The target is an archaeal protein of the Trm112 family. Its binding site consists mostly of loops, with some helix, and mixes hydrophobic side chains with polar groups and exposed backbone.

Target sequence: MCKLKYRLMDILACPMCRNFPLRLIVFSRDSRYSVKETMRCELYCSYHDGLIEQLKETNCKECYSFEITDGLLICQRCGRWYAIIDEIPIMLPDNFRDRKREREFVERWGDKIPPEILKTLSME

Starting binder, an antibody Fv: VH: EVQLVQSGAEVKKPGESLKISCRGSGYTGIFNFIGWVRQMPGKGLEWMGIIYIDNSGTRYSPSFQGQVTISADKSINTAYLQWSSLKASDTAMYYCAREIYLLFGAYWYFQYWGQGTLVTVSS VL: DIQMTQSPSSLSASVGDRVTITCRASQSIGNYLNWYQQKPGKTPKLLIYAASKLQSGVPSRFSGSGSGTDFTLTISSLQPEDFATYYCQQDYELLNFSFGQGTKVEIK

The predicted pose of the binder on its target:
Amino acid sequence: MCKLKYRLMDILACPMCRNFPLRLIVFSRDSRYSVKETMRCELYCSYHDGLIEQLKETNCKECYSFEITDGLLICQRCGRWYAIIDEIPIMLPDNFRDRKREREFVERWGDKIPPEILKTLSME
Amino acid sequence: EVQLVQSGAEVKKPGESLKISCRGSGYTGIFNFIGWVRQMPGKGLEWMGIIYIDNSGTRYSPSFQGQVTISADKSINTAYLQWSSLKASDTAMYYCAREIYLLFGAYWYFQYWGQGTLVTVSS
Amino acid sequence: DIQMTQSPSSLSASVGDRVTITCRASQSIGNYLNWYQQKPGKTPKLLIYAASKLQSGVPSRFSGSGSGTDFTLTISSLQPEDFATYYCQQDYELLNFSFGQGTKVEIK
């Protein structure tokens, strides 16, 4: 499995409404000692949380030193959310969502989920 | 190497039931989707529906909703297409295909195809 | 449902000809359009996804263009092995994909 970098958010779209970019909340990440190569985002930098055209500078060497293991992706157009579990964004359309796995995710990471978002998750 | 192997050709009478299979191997992607496509004799391709093997979640084309059942057995990586009562109009070639879900842009396309199962329904 | 209409339904052309097949969607589908080739007696083969992206292993004489409602598949120099039926297919309407009716290409 390829390591999950912040840059991947520059190419992810909501599986239901295709909105881009998704809001990323990182719960856990690993650090690396050094990074040989980086690639600047084209449209959206999820590390600095901003559109590339609006950012003065991007610290891509620092960004690439992290690998995201767990987190939350949120579509701000339709309100859907998607877990990142063990470096895999579980971006499934509604018909294929795994309710048990989602409940376990929310139970595990509930302390790190902003309260306003937690109210809208599958705990309803 | 990704392979989809379908069950053999079937000759049936109207009113009989049928379940055909599609067994996958070699796929290493993170989302294990199988789609079913019908091709009536001399006609074009028709999308019938899709299944997510891991949890048997399904979605049917509106044209096929209630006409067939799509199911899976993830322990043997196999999808099924099933009729409870065949009609002569069900005579067709039925393909299963690995439906690729490309996360960037949310694109969907059929990359790997089974060899097809010819179903003939006649009196 | 999104209806996909291909033109022409069939055509005859000579080896070396430039062949153009069109596909029209009943509503805007962005670039969510795929092209498939099906040779007689064979399974379909993906040629192009995302309107213009050539699938690995597909000869460069094939190209796709268009967005919105109008799409084109072009074969720049028709070869004998290109005798087939070509299908467009939209993947815009999530989990309700639909194919065009097909365009049969015959070699004169």

Numbering runs sequentially along each chain. All structures and binding effects here are inferred by computation, not observed.

At the start, heavy-chain Phe31, Phe33, Ile50 and Tyr52 cover target Leu92 and Phe96. The third heavy-chain binding loop reaches target Ile11 and Leu12, and both chains meet target Arg18. Each round edits the template, the best design so far.

Round 1. Does heavy-chain Ile30Leu + Phe33Val disrupt association with the target?

Prediction: Yes, severely. In the template, heavy-chain Ile30 rests on target Ile88, and heavy-chain Phe33 on target Leu92 and Phe96. Valine may be too short to replace the ring, but the variant cannot be placed reliably.

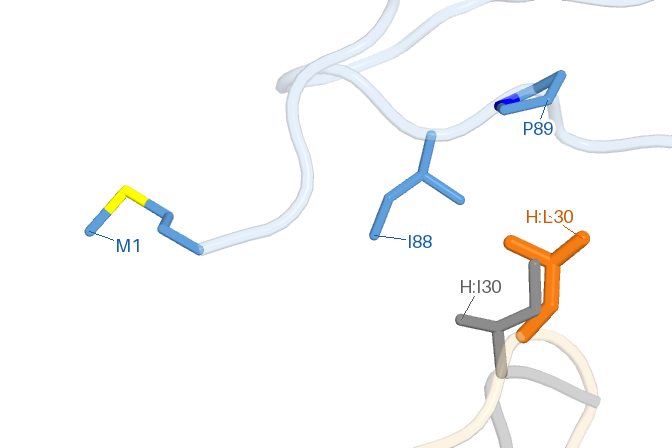
Heavy-chain Ile30Leu, with the old side chain gray, the new one orange, and target Met1, Ile88 and Pro89 blue. Only one of the repeated predictions is pictured each time, with dashes for its possible hydrogen bonds; a bond that most other predictions lack is treated as absent in the text.

Round 2. If heavy-chain Ile30Phe + Phe33Lys + Tyr101Phe were the only difference from the template, would binding remain the same?

Prediction: No, it would fall sharply. No dependable pose emerges. Lysine plausibly suits the hydrophobic patch poorly, and phenylalanine lacks the hydroxyl of heavy-chain Tyr101, which hydrogen-bonds to target Met91's backbone.

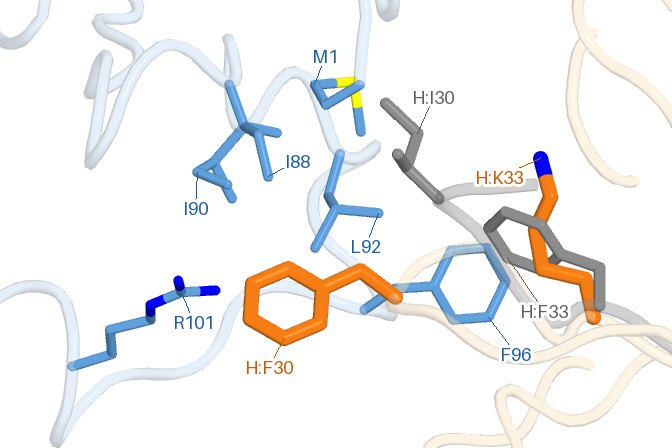
Heavy-chain Ile30Phe + Phe33Lys, overlaid on the earlier pose, near target Ile88, Leu92 and Phe96.

Round 3. How does binding shift, if at all, with heavy-chain Tyr101Leu + Leu103Met?

Prediction: It shifts upward, and both edits enter the template. Leucine gives up the hydrogen bond to target Met91. Methionine keeps contact with target Leu12, adds Met91, and pairs backbones with target Ala13. Its flexible side chain may help the loop settle.

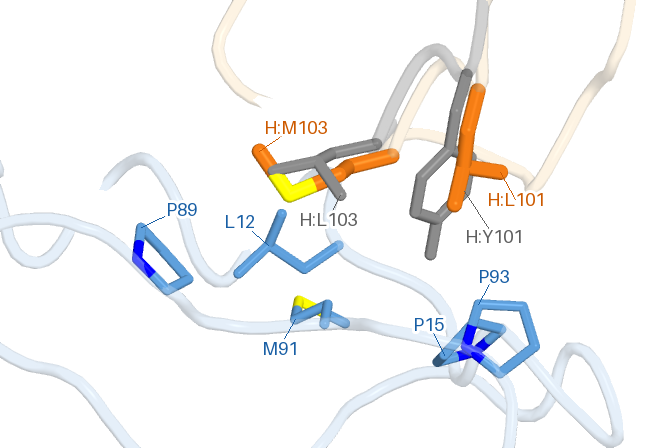
Heavy-chain Tyr101Leu + Leu103Met beside target Leu12, Met91 and Pro93.

Round 4. What would you anticipate from heavy-chain Phe104Ala + light-chain Tyr92Phe?

Prediction: An improvement, so both edits are kept. Alanine still touches target Ile11, and phenylalanine retains the backbone hydrogen bond to target Arg18. Heavy-chain Met103 gains target Pro89 and heavy-chain Gly105 regains a backbone bond to target Ile11, suggesting a better-seated loop.

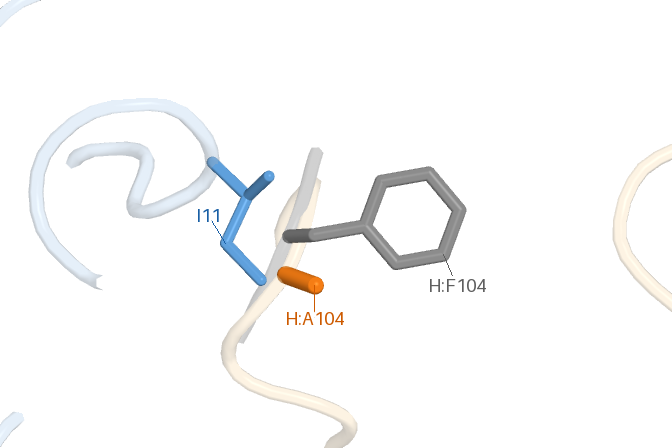
Heavy-chain Phe104Ala beside target Ile11.

Round 5. Does heavy-chain Arg59Leu + Ala104Phe + light-chain Phe92Glu disrupt association?

Prediction: Yes, it weakens. Leucine fits against target Asn95 and Phe96, and the other edited positions keep their contacts. However, hydrogen bonds from heavy-chain Thr58 to target Asn95 and heavy-chain Gly105 to target Ile11 disappear, perhaps outweighing that gain.

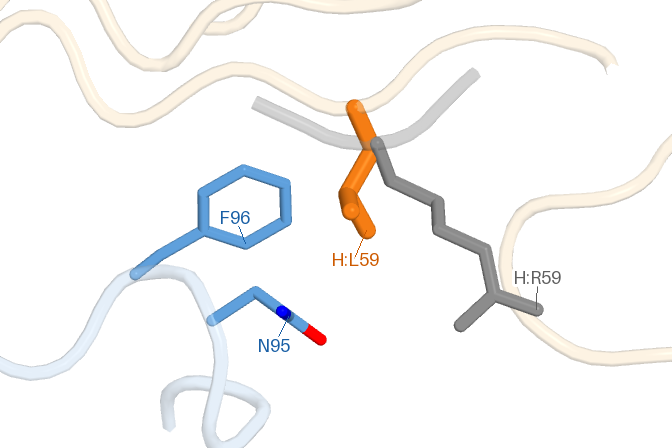
Heavy-chain Arg59Leu beside target Asn95 and Phe96.

Round 6. With only heavy-chain Gly57Glu + Gly105Pro changed, would binding stay the same?

Prediction: No, it would decrease greatly. Proline has no amide hydrogen and restricts the backbone, which may explain the lost bond to target Ile11. Glutamate gains contact with target Phe96, while heavy-chain Ile50 loses it.

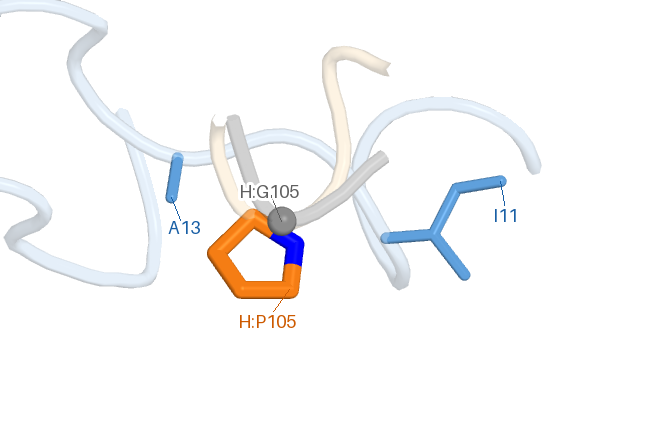
Heavy-chain Gly105Pro near target Ile11 and Ala13.

Round 7. How, if at all, does binding shift with heavy-chain Gly105Tyr + light-chain Tyr32Gln?

Prediction: It shifts far downward. The new tyrosine keeps the backbone bond to target Ile11 and adds packing. Glutamine trades packing against target Arg18 for a hydrogen bond, and heavy-chain Ala106 loses its bond to that arginine, so the damage may lie there.

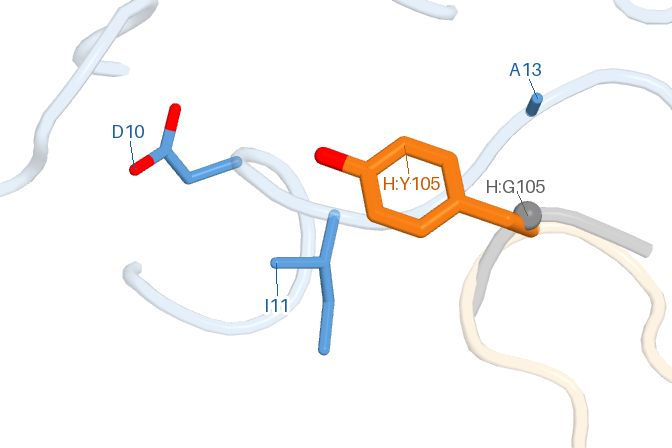
Heavy-chain Gly105Tyr near target Asp10, Ile11 and Ala13.

Round 8. What would you expect from heavy-chain Thr58Asp + Gly105Val + light-chain Asp91Glu?

Prediction: A decline in binding. Aspartate preserves the bond to target Asn95, and glutamate adds a salt bridge to target Arg18. Branched valine loses the backbone bond to target Ile11, a cost the new charge pair may not repay.

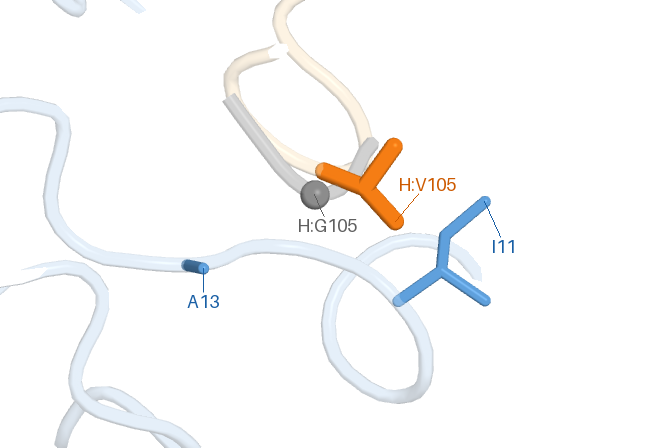
Heavy-chain Gly105Val near target Ile11 and Ala13.

Round 9. Does heavy-chain Arg59Ser + Glu99Met disrupt association?

Prediction: No, it promotes association, and both edits carry forward. Serine, like arginine, only grazes target Asn95 and Phe96, and heavy-chain position 99 has no lasting target contact either way. The benefit may be indirect: heavy-chain Leu101 now meets target Pro93, and heavy-chain Ala106 rests against target Arg18.

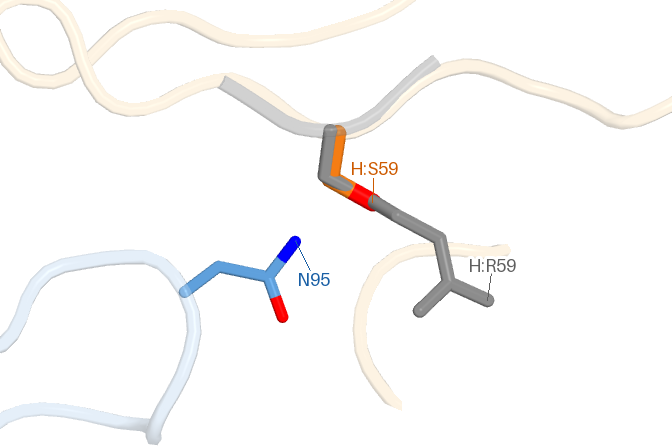
Heavy-chain Arg59Ser near target Asn95.

Round 10. If heavy-chain Phe33Ile + Met103Val were the only change, would binding hold steady?

Prediction: No, it would drop steeply. Isoleucine holds target Phe96 but loses Leu92. Valine retains packing with target Leu12 and Met91 but loses the backbone bond to Ala13. Both remain hydrophobic, so reach and shape probably matter.

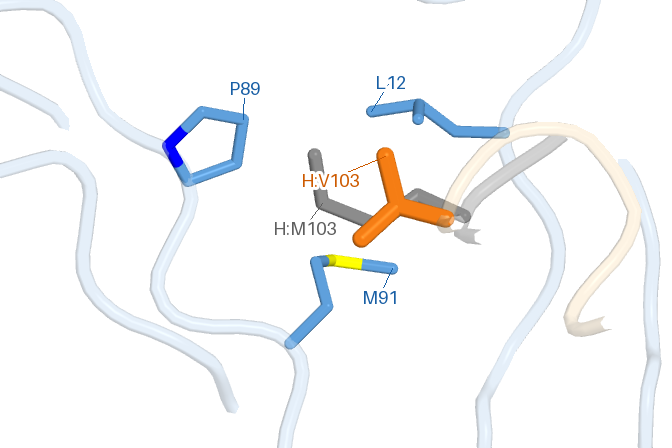
Heavy-chain Met103Val beside target Leu12, Pro89 and Met91.

Round 11. Which way, if any, does binding move with light-chain Glu93Asn + Leu94Phe + Leu95Met?

Prediction: Strongly downward. Light-chain position 93 still makes no steady contact. Phenylalanine exchanges target Met16 for Pro15 and Pro93, and methionine loses target Phe96. Heavy-chain Met103 also loses target Ala13 and Met91, suggesting the disturbance spreads across chains.

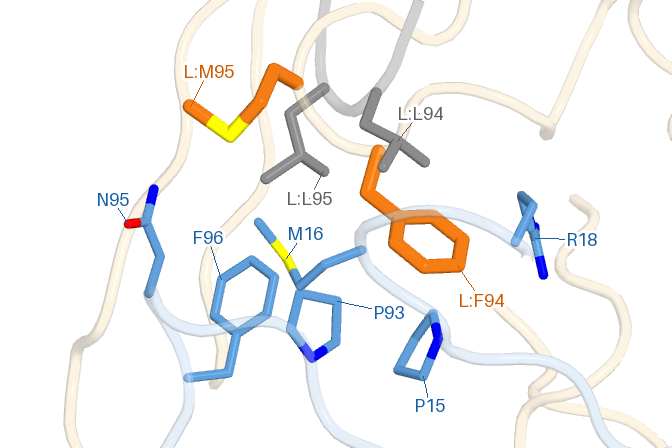
Light-chain Leu94Phe + Leu95Met near target Pro15, Met16, Arg18 and Phe96.

Round 12. What would you anticipate from heavy-chain Phe31Gln + Asn55Pro + Gly105Gln?

Prediction: Weaker binding. Heavy-chain Gln31 loses the ring's packing against target Ile90 and Leu92. Proline touches target Asp98 but cannot donate asparagine's hydrogen bonds to the backbone of target Phe96 and Arg97. Either loss could matter, while heavy-chain Gln105 keeps the bond to target Ile11.

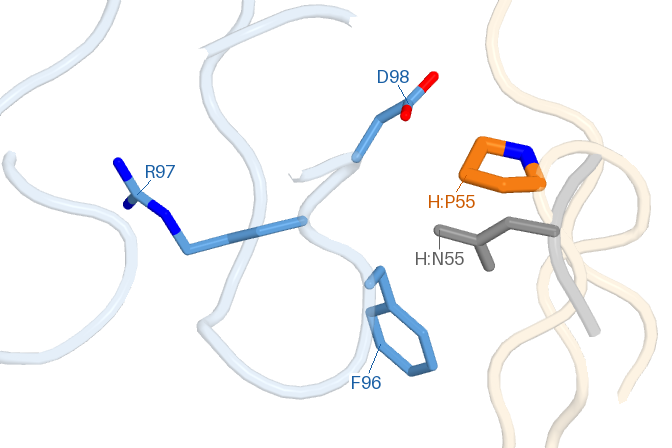
Heavy-chain Asn55Pro beside target Phe96, Arg97 and Asp98.

Round 13. Does heavy-chain Ile50Arg + Leu101Ile + light-chain Phe92Glu disrupt association?

Prediction: Yes, greatly. Arginine still contacts target Phe96 but brings charge to a hydrophobic patch, probably at a cost. Glutamate keeps the backbone bond to target Arg18 without adding a salt bridge. Isoleucine loses target Pro93, and its loop loses backbone bonds to target Ile11 and Ala13.

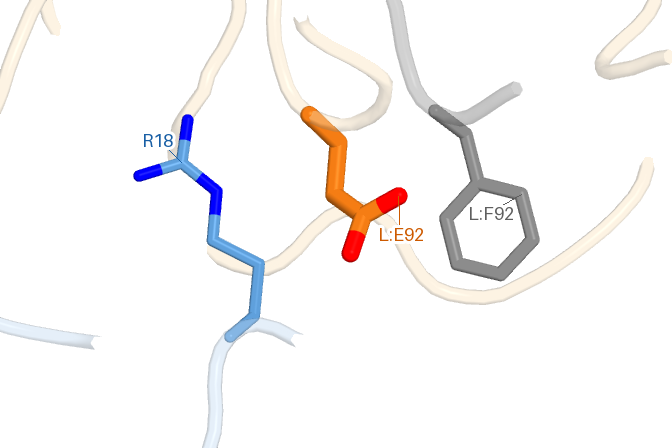
Light-chain Phe92Glu beside target Arg18.

Round 14. With heavy-chain Leu101Arg + Gly105Asp + light-chain Leu94Phe as the only difference, would binding remain the same?

Prediction: No, it would be much weaker. Arginine bonds to target Met91's backbone and phenylalanine adds target Pro15. Aspartate, however, loses the bond to target Ile11, and heavy-chain Thr58 loses its bond to target Asn95. These losses may dominate.

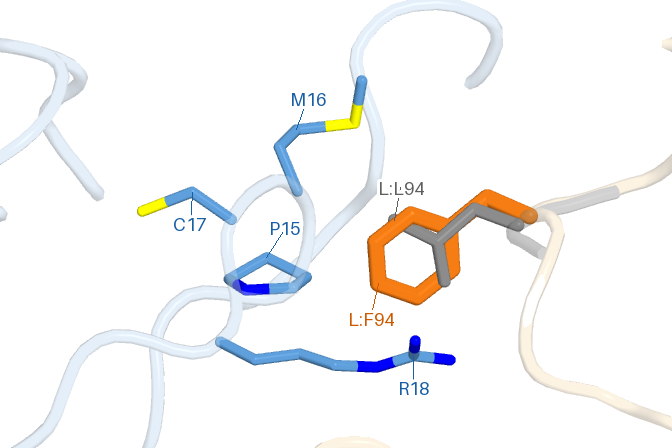
Light-chain Leu94Phe near target Pro15, Met16 and Arg18.

Round 15. How does binding shift, if at all, with heavy-chain Ala104Phe + light-chain Asp91Trp + Glu93Asp?

Prediction: It shifts upward, and all three edits join the template. The pose moves, and phenylalanine lies against target Leu8, Ile88 and Pro89 instead of Ile11. Heavy-chain Met103 trades target Ala13 and Met91 for Leu8 and Ile11. Tryptophan keeps the backbone bond to target Arg18, and aspartate makes no steady contact. The same phenylalanine accompanies a decline in round 5, so its value probably depends on context.

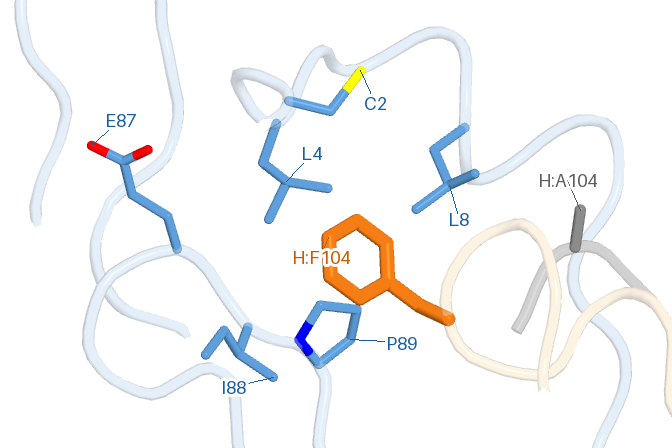
Heavy-chain Ala104Phe, with the old binder overlaid on the new pose, near target Leu8, Ile88 and Pro89.

Round 16. What would you expect from heavy-chain Phe33Leu + Asn55Val?

Prediction: Essentially no change, so the template stands. Leucine keeps target Phe96 but loses Leu92. Valine replaces hydrogen bonds with packing against target Phe96 and Asp98, which may compensate, though the contacts do not fully explain the tie.

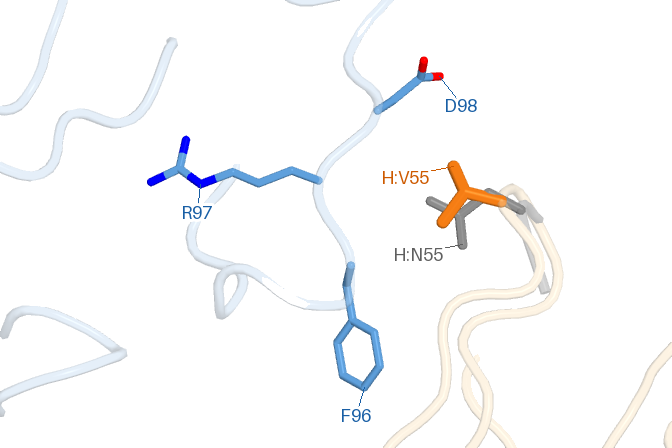
Heavy-chain Asn55Val beside target Phe96, Arg97 and Asp98.

The best design comes from round 15. It has a confidently modelled interface and is predicted to bind far better than the start. It carries heavy-chain Arg59Ser + Glu99Met + Tyr101Leu + Leu103Met and light-chain Asp91Trp + Tyr92Phe + Glu93Asp, with heavy-chain Phe104 restored.

Final sequence: VH: EVQLVQSGAEVKKPGESLKISCRGSGYTGIFNFIGWVRQMPGKGLEWMGIIYIDNSGTSYSPSFQGQVTISADKSINTAYLQWSSLKASDTAMYYCARMILLMFGAYWYFQYWGQGTLVTVSS VL: DIQMTQSPSSLSASVGDRVTITCRASQSIGNYLNWYQQKPGKTPKLLIYAASKLQSGVPSRFSGSGSGTDFTLTISSLQPEDFATYYCQQWFDLLNFSFGQGTKVEIK

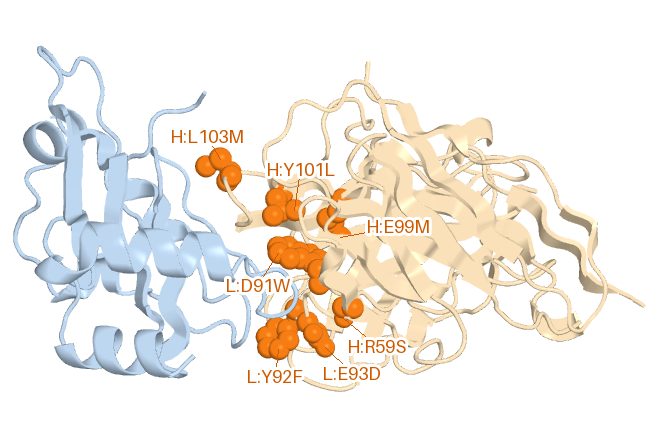
The final complex, with the target pale blue, the binder pale orange, and side chains differing from the start as orange spheres.

The predictions favor hydrophobic cover over two target patches, although grouped edits leave individual credit uncertain. Aromatic heavy-chain Phe31, Phe33 and Tyr52, with aliphatic heavy-chain Ile50 and light-chain Leu95, surround target Leu92 and Phe96. Flexible heavy-chain Met103 and aromatic Phe104 cover target Leu8, Ile11, Ile88 and Pro89. Polar anchoring runs through backbone groups: heavy-chain Asn55 and Thr58 bond to target Asn95 through Arg97, and light-chain Trp91 and Phe92 bond to target Arg18, with light-chain Tyr32 alongside.

The predictions also favor keeping glycine at heavy-chain 105 and leucine at light-chain 94, since every variant replacing either fares worse. They caution against valine, isoleucine or lysine at heavy-chain 33, arginine at heavy-chain 50, and glutamate at light-chain 91 or 92, however attractive a charge pair with target Arg18 may look.